The binder covers a stretch of β-sheet, and the loops around it, on a YhcH/YjgK/YiaL family protein from Bacillaceae. Aromatic and aliphatic side chains lie across the strands, and several acidic residues line the edges.

Target sequence: MIVNHISQYNSYKGINEKFDKAFEYIQNTNVDHLEPGSYELEGEELFLNVVEYETKNAEERVWESHKKYIDIQIILEGKEFIGYELFDRMTIKEDYNEENDIYFLEGNLQSRVLLQKGDFIICYPQDAHMAGMMVNGQEKVRKAVFKVKL

Starting binder, a 92-residue helical miniprotein: NKELERVRHRIINLQQLFPMVMMYEQHRLTEVFLKQAREFRRRIKRLIKQIKREGESEETLREARKMLRKIEEMIRKAERLLRKIKEEEARQ

Predicted structure:
């Protein structure tokens, strides 16, 4: 798991070529004007989901992890807490859905981080996460979610 | 078949967006997903007709039909969700 601000991405260059490509795209594109939806960047190897939603209490959110893809989540508007926990410490709530590349999990919320505009988190398959938790009340979040194939 | 390869990539992208649509239950996100999914449904239906006309393999036809069934299921679920969202909005 990696958490930082997009302005600090140079510290992580070279870890994965698709990460470099995703962060180049976000820096060179006016994503503030992208509609929600799914955008292909490099076939199934790299694509972008732009999502928007209202933040909610932790009790209304779900723990998830992915098996085939790495998540790069970048806040475009608003702020949220995202919970983190090692997958091996979680209980499987719904078995792996291969078509959607998702586990639904249960566990305690022991660790969380605040993500604001320009903050990112990179979640590998072992990084279970619970996104979309409110900070100071309900607010709208826009988020870029890059999917990088393992 | 180049078009078959392109639709394989596209349904994978839509399948990754789908759980977020269902999880977040947001009006605009759901509407845009439906727009993209319906466009894909039209594209795969055209591909199926082309496969039949050109006499391509039964395996190729089976794969294309499977993708059609998958997108149709996602569309049905997202349509049900959108109706739920609109009903909740009408009560406010």
């Amino acid at each position: 798991m990696i958490v930082n601000h997009i302005s600090q991405y140079n510290s992580y260059k070279g870890i994965n070529e698709k990460f470099d490509k995703a962060f180049e795209y976000i820096q060179n594109t006016n994503v503030d004007h992208l509609e929600p939806g799914s955008y292909e960047l490099e076939g199934e190897e790299l694509f972008l989901n732009v999502v928007e939603y209202e933040t909610k209490n932790a009790e209304e959110r779900v723990w998830e992890s992915h098996k085939k893809y790495i998540d790069i989540q970048i806040i475009l508007e608003g702020k949220e807490f995202i919970g983190y926990e090692l997958f091996d410490r979680m209980t499987i709530k719904e078995d792996y859905n291969e078509e959607n590349d998702i586990y639904f999990l249960e566990g305690n919320l022991q660790s969380r981080v605040l993500l604001q505009k320009g903050d990112f988190i990179i979640c590998y398959p072992q990084d279970a996460h619970m996104a979309g938790m409110m900070v100071n009340g309900q607010e709208k979040v826009r988020k870029a979610v890059f999917k990088v194939k393992l | 078949n180049k078009e078959l390869e392109r639709v394989r990539h596209r349904i994978i992208n839509l399948q990754q967006l789908f759980p977020m649509v269902m999880m977040y239950e947001q009006h605009r996100l759901t509407e845009v997903f439906l727009k993209q999914a319906r466009e894909f449904r039209r594209r795969i239906k055209r591909l199926i007709k082309q496969i039949k006309r050109e006499g391509e393999s039964e395996e190729t036809l089976r794969e294309a039909r499977k993708m059609l069934r998958k997108i149709e299921e996602m569309i049905r679920k997202a349509e049900r969700l959108l109706r739920k969202i609109k009903e909740e909005e009408a009560r406010q």

The binder's first helix runs across this surface, from the target's Gly43 and Glu44, past Phe47 and Val51, to Tyr53. Its second helix lies by the target's Pro36, and its third reaches Glu99 through the binder's Lys70. All structures and binding outcomes here are computer predictions, not measurements. Each candidate is one substitution in the baseline, the best design so far.

## Candidate 1: N13Q

The binder's Asn13, in the first helix, rests against the target's Phe47. As a result of N13Q, predicted affinity increases. Gln13 keeps Phe47, reaches the target's Glu40 and hydrogen-bonds to the backbone of Gly43, while the binder's Gln16 settles against the target's Lys147. The extra methylene probably brings the neutral amide within reach of new partners. N13Q joins the baseline.

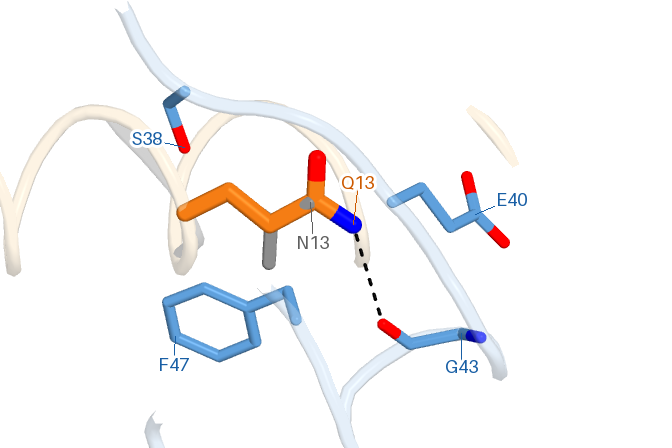
N13Q beside the target's Glu40, Gly43 and Phe47, with the old side chain gray, the new one orange and target residues blue. These views use one predicted model apiece and draw its polar contacts as dashes; only those that persist from model to model count as bonds in the text.

## Candidate 2: H9D

One turn earlier, the binder's His9 lies against the target's Gly43 and Glu44. The modeled complex suggests that H9D leaves binding essentially unchanged. Asp9 keeps those contacts but puts a negative charge near the target's Glu40 and Glu44. Perhaps solvent screens the repulsion at this edge of the site. His9 stays.

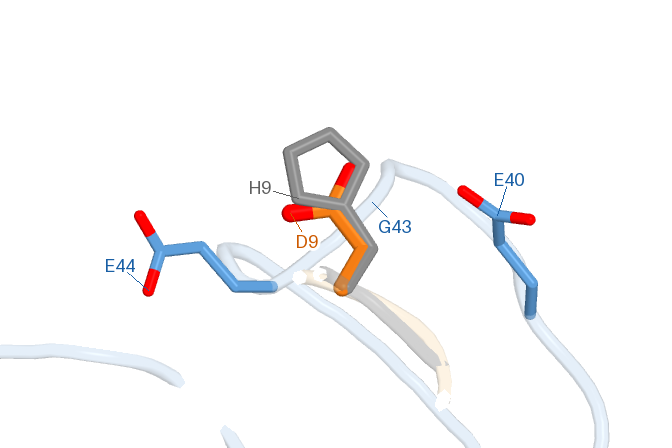
H9D with the target's Glu40, Gly43 and Glu44.

## Candidate 3: I12Y

The binder's Ile12 sits against the target's Glu44 and Tyr69. The I12Y variant should bind far less tightly than the baseline. Tyr12 touches Tyr69 but loses Glu44. The binder's His9 also leaves Gly43, and its Gln16 loses hydrogen bonds to the target's Asp101 and Lys147. The ring seems too bulky here, disturbing the neighboring turns of the helix. Ile12 is retained.

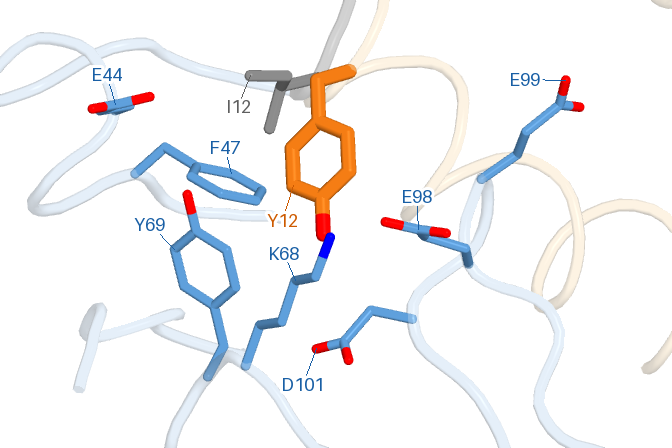
I12Y among the target's Glu44, Phe47, Tyr69 and Asp101.

## Candidate 4: R10K

The binder's Arg10 hydrogen-bonds to the backbone of the target's Ser38. Carrying R10K, the binder is predicted to bind much like the baseline. Lys10 only grazes Ser38. The binder's Gln13 loses its bond to Gly43 and its Gln36 leaves Gly37, while its Ile12 picks up Phe47. These contacts do not readily explain an unchanged result, though the arginine's bond appears dispensable. Arg10 stays.

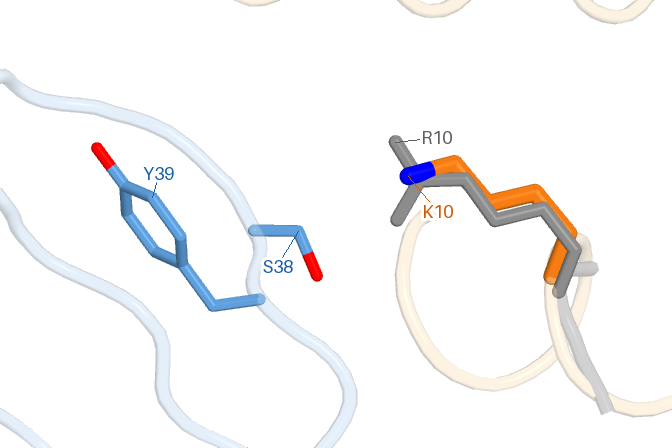
R10K next to the target's Ser38 and Tyr39.

## Candidate 5: Q16Y

The binder's Gln16 lies against the target's Phe47, Tyr69 and Lys147, and hydrogen-bonds to Asp101 and Lys147. Introduce Q16Y and what you get is a decline in predicted binding. Tyr16 touches all of these and Asn100, but makes neither hydrogen bond. The binder's Ile12 slips off Tyr69, and its Gln15 and Lys70 no longer pack against Glu99. Aromatic bulk is probably a poor exchange for an amide that can both donate and accept between opposite charges. Gln16 is kept.

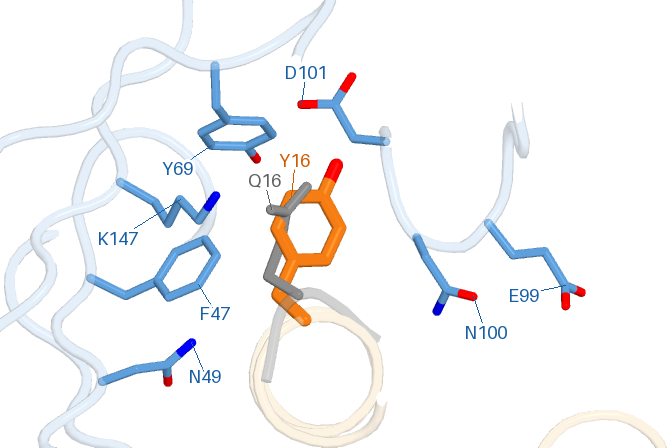
Q16Y with the target's Phe47, Tyr69, Asn100, Asp101 and Lys147.

## Candidate 6: Q13E

The binder's Gln13 touches the target's Glu40 and Phe47 and bonds to the Gly43 backbone. With Q13E, computed affinity decreases. Glu13 keeps the packing but loses that bond and places its charge beside Glu40. The binder's Gln16 also loses its bond to Asp101, and its Ile12 trades Tyr69 for Phe47. Taken with asparagine, this suggests that length helps when the tip is a neutral hydrogen-bond donor. Gln13 remains.

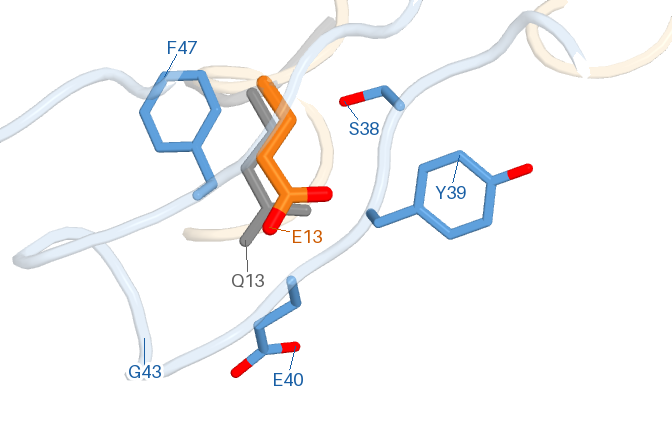
Q13E near the target's Glu40, Gly43 and Phe47.

## Candidate 7: L17K

The binder's Leu17, near the middle of the interface, packs against the target's Gly37, Ser38 and Asn49. Modeling suggests that L17K greatly loosens binding relative to the baseline. No reliable arrangement of the complex emerges, so the lysine's contacts are unknown. A plausible cause is the cost of burying a charge where leucine fitted against uncharged residues. Leu17 stays.

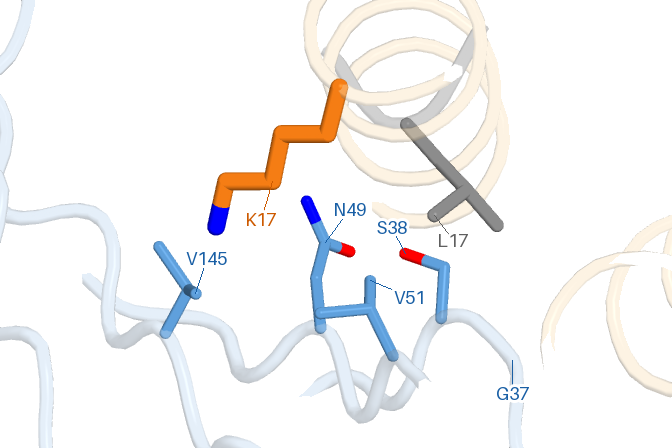
L17K laid onto the baseline's pose, with the target's Gly37, Ser38, Asn49 and Val51.

## Candidate 8: Q15S

The binder's Gln15 leans on the target's Glu99 and makes a backbone hydrogen bond with Asn100. The Q15S variant should bind about as well as the baseline. Ser15 hardly reaches either residue, and the binder's Ile12 adds a contact with Phe47. The long side chain apparently contributes little against this loop. The baseline keeps Gln15.

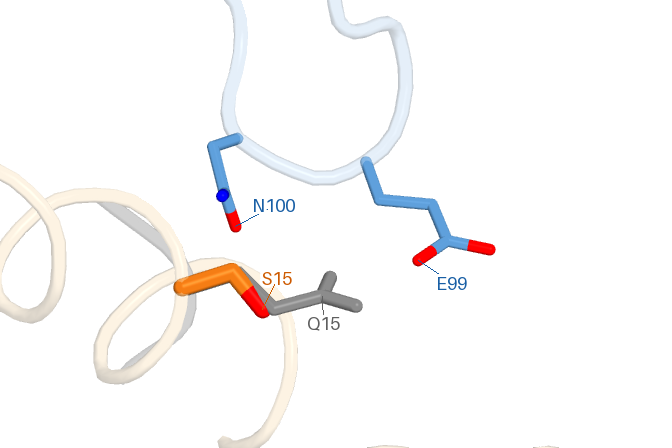
Q15S opposite the target's Glu99 and Asn100.

## Candidate 9: Y24F

At the end of the first helix, the binder's Tyr24 packs against the target's Tyr53 and Arg61. Carrying Y24F, the binder is expected to match the baseline. Phe24 keeps both partners, and the binder's Ile12 again touches Phe47. The ring likely supplies the packing, with little help from the hydroxyl. Tyr24 is left in place.

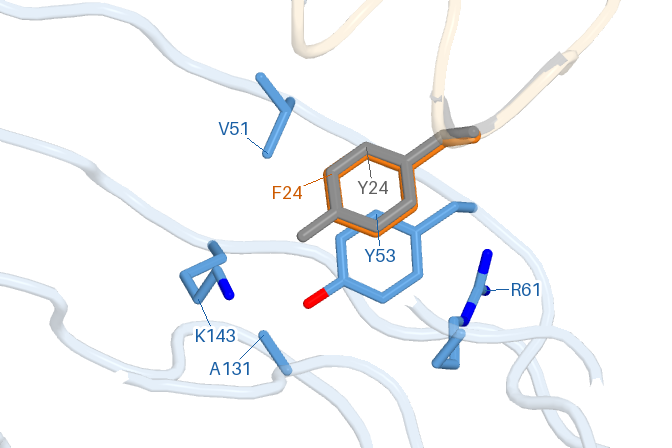
Y24F with the target's Val51, Tyr53 and Arg61.

## Candidate 10: L29F

The binder's Leu29, in the second helix, contacts the target's Val51. Introduce L29F and predicted binding declines. Phe29 keeps Val51 and adds Pro36, but the binder's Gln26 loses its hydrogen bond and packing with the target's Glu52, and its Arg28 stops packing there too. The larger ring may wedge this corner of the binder away from the strand. Leu29 is kept.

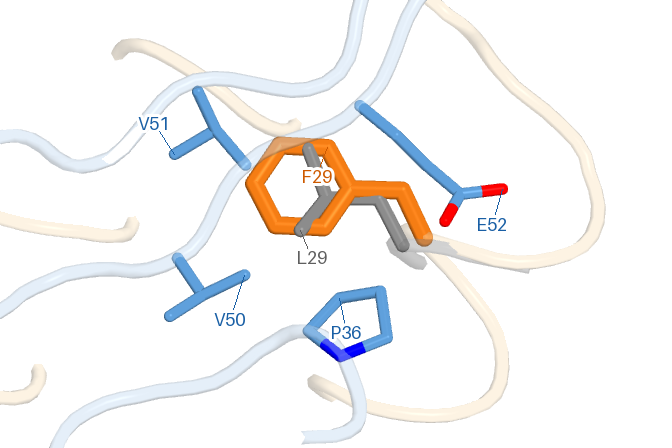
L29F beside the target's Pro36, Val51 and Glu52.

## Candidate 11: Q15H

The binder's Gln15, as before, meets the target's Glu99 and Asn100. As a result of Q15H, predicted affinity holds. His15 packs against Glu99 and hydrogen-bonds to Asn100. With glutamine, serine and histidine faring alike, this position seems to accept polar side chains of quite different shapes. Gln15 stays.

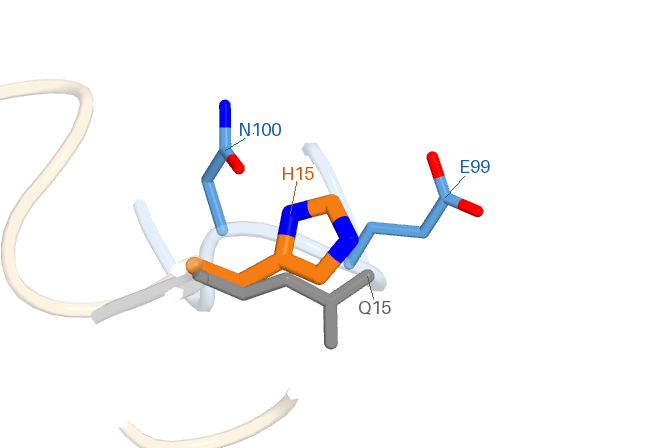
Q15H with the target's Glu99 and Asn100.

## Candidate 12: F18N

The binder's Phe18, in the first helix, only brushes the target's Asn100. The modeling suggests that F18N sharply weakens binding against the baseline. The variant yields no trustworthy pose, and the old contact is too slight to explain that. Phe18 may instead support the binder's own helical packing, which a small polar residue with low helix propensity could undermine. Phe18 is retained.

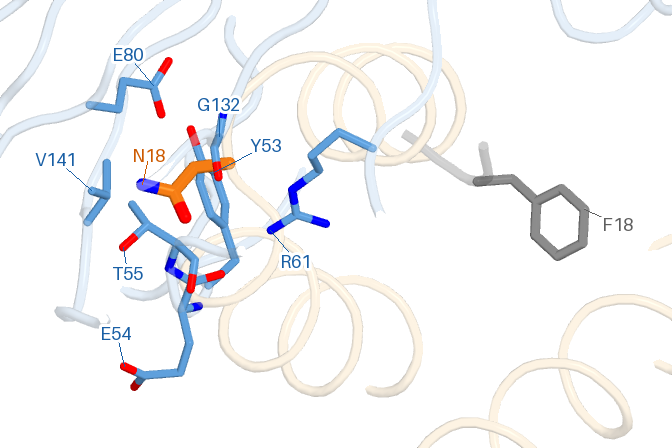
F18N laid onto the baseline's pose, with target residues including Tyr53, Glu54, Thr55 and Arg61.

## Candidate 13: R65E

The binder's Arg65, in the third helix, has no lasting contact with the target. The R65E variant should bind as well as the baseline. Glu65 makes no steady contact either, which probably explains why the charge reversal is tolerated. The binder's Ile12 gains Phe47 even with this remote change, so that recurring contact may just reflect variation between models. Arg65 stays.

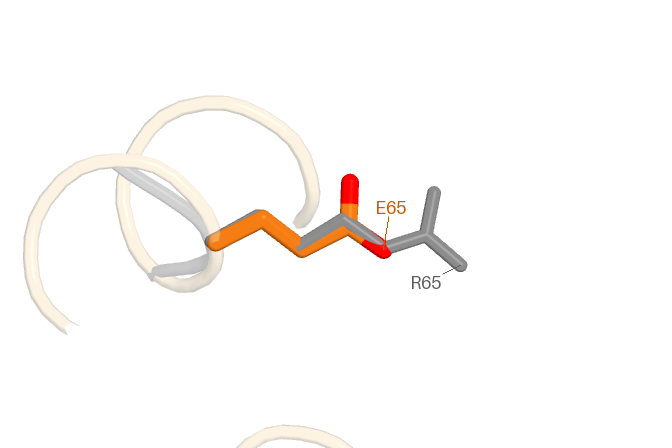
R65E, with no target residue close enough to be drawn.

## Candidate 14: V32A

The binder's Val32, in the second helix, rests on the target's Glu35 and Pro36. Carrying V32A, the binder is predicted to bind better than the baseline. Ala32 touches only Pro36, and the binder's Arg28 now comes near the like-charged Arg142 of the target. The contacts do not explain the gain. Alanine may let the helix sit more comfortably against the loop, and it favors helices more than valine does. V32A joins N13Q in the baseline.

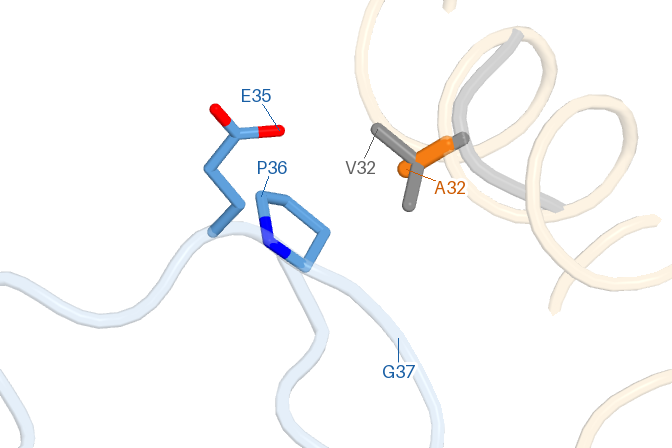
V32A over the target's Glu35, Pro36 and Gly37.

## Candidate 15: R28K

The binder's Arg28 packs against the target's Pro36 and Glu52 and forms a salt bridge with Glu52, close to the positive Lys140 and Arg142. Introduce R28K and there is no real shift in predicted binding. Lys28 keeps the packing, escapes the like charges and moves its salt bridge to the target's Glu35. Either acidic partner seems to serve. Arg28 stays.

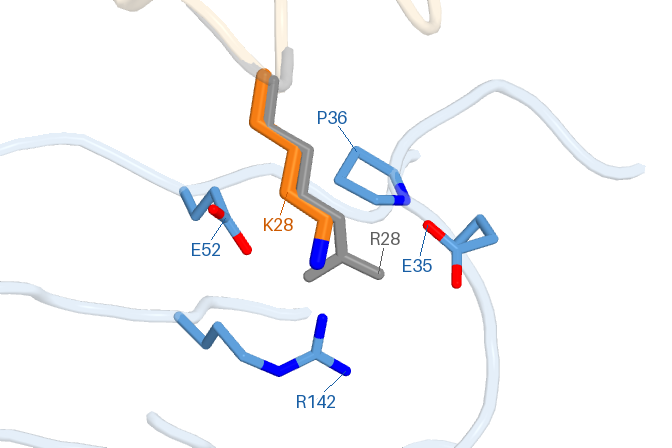
R28K with the target's Glu35, Pro36, Glu52 and Arg142.

## What the target wants

The best design overall is N13Q+V32A, predicted to bind far better than the start, with a confidently modeled interface.

Final sequence: NKELERVRHRIIQLQQLFPMVMMYEQHRLTEAFLKQAREFRRRIKRLIKQIKREGESEETLREARKMLRKIEEMIRKAERLLRKIKEEEARQ

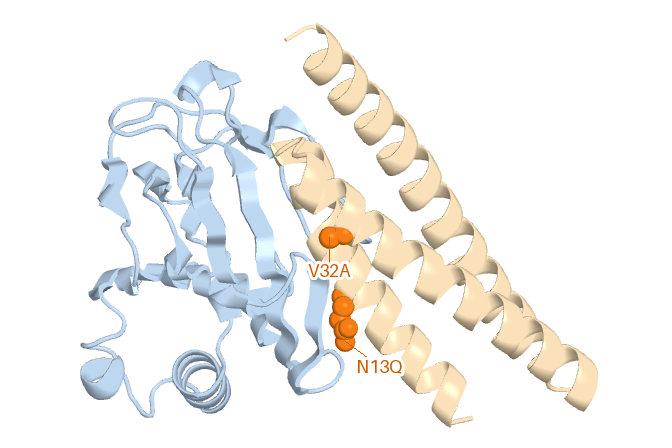
The whole final complex, target pale blue and binder pale orange, with the side chains that differ from the start as orange spheres.

The predictions favor a first helix with aliphatic residues and neutral amides at its center. Binder position 12 prefers isoleucine to tyrosine against the target's Tyr69, and 17 prefers leucine to lysine over Gly37, Ser38 and Asn49. Glutamine suits 13, where it reaches the target's Glu40 and Gly43, and 16, where it links Asp101 and Lys147. Phe18 is worth keeping despite its slight contact, and either aromatic tried at 24 serves against Tyr53 and Arg61. The binder's Pro19, Met20 and Met23 also pack at the interface but go untested.

In the second helix, the predictions favor modest size: leucine at 29 against the target's Val51 and alanine at 32 against Pro36. Lysine and arginine both suit 28, and positions 9, 10, 15 and 65 tolerate the changes tried. They argue against the larger aromatic rings at 12, 16 and 29, an acid at 13, a positive charge at 17 and a small polar residue at 18.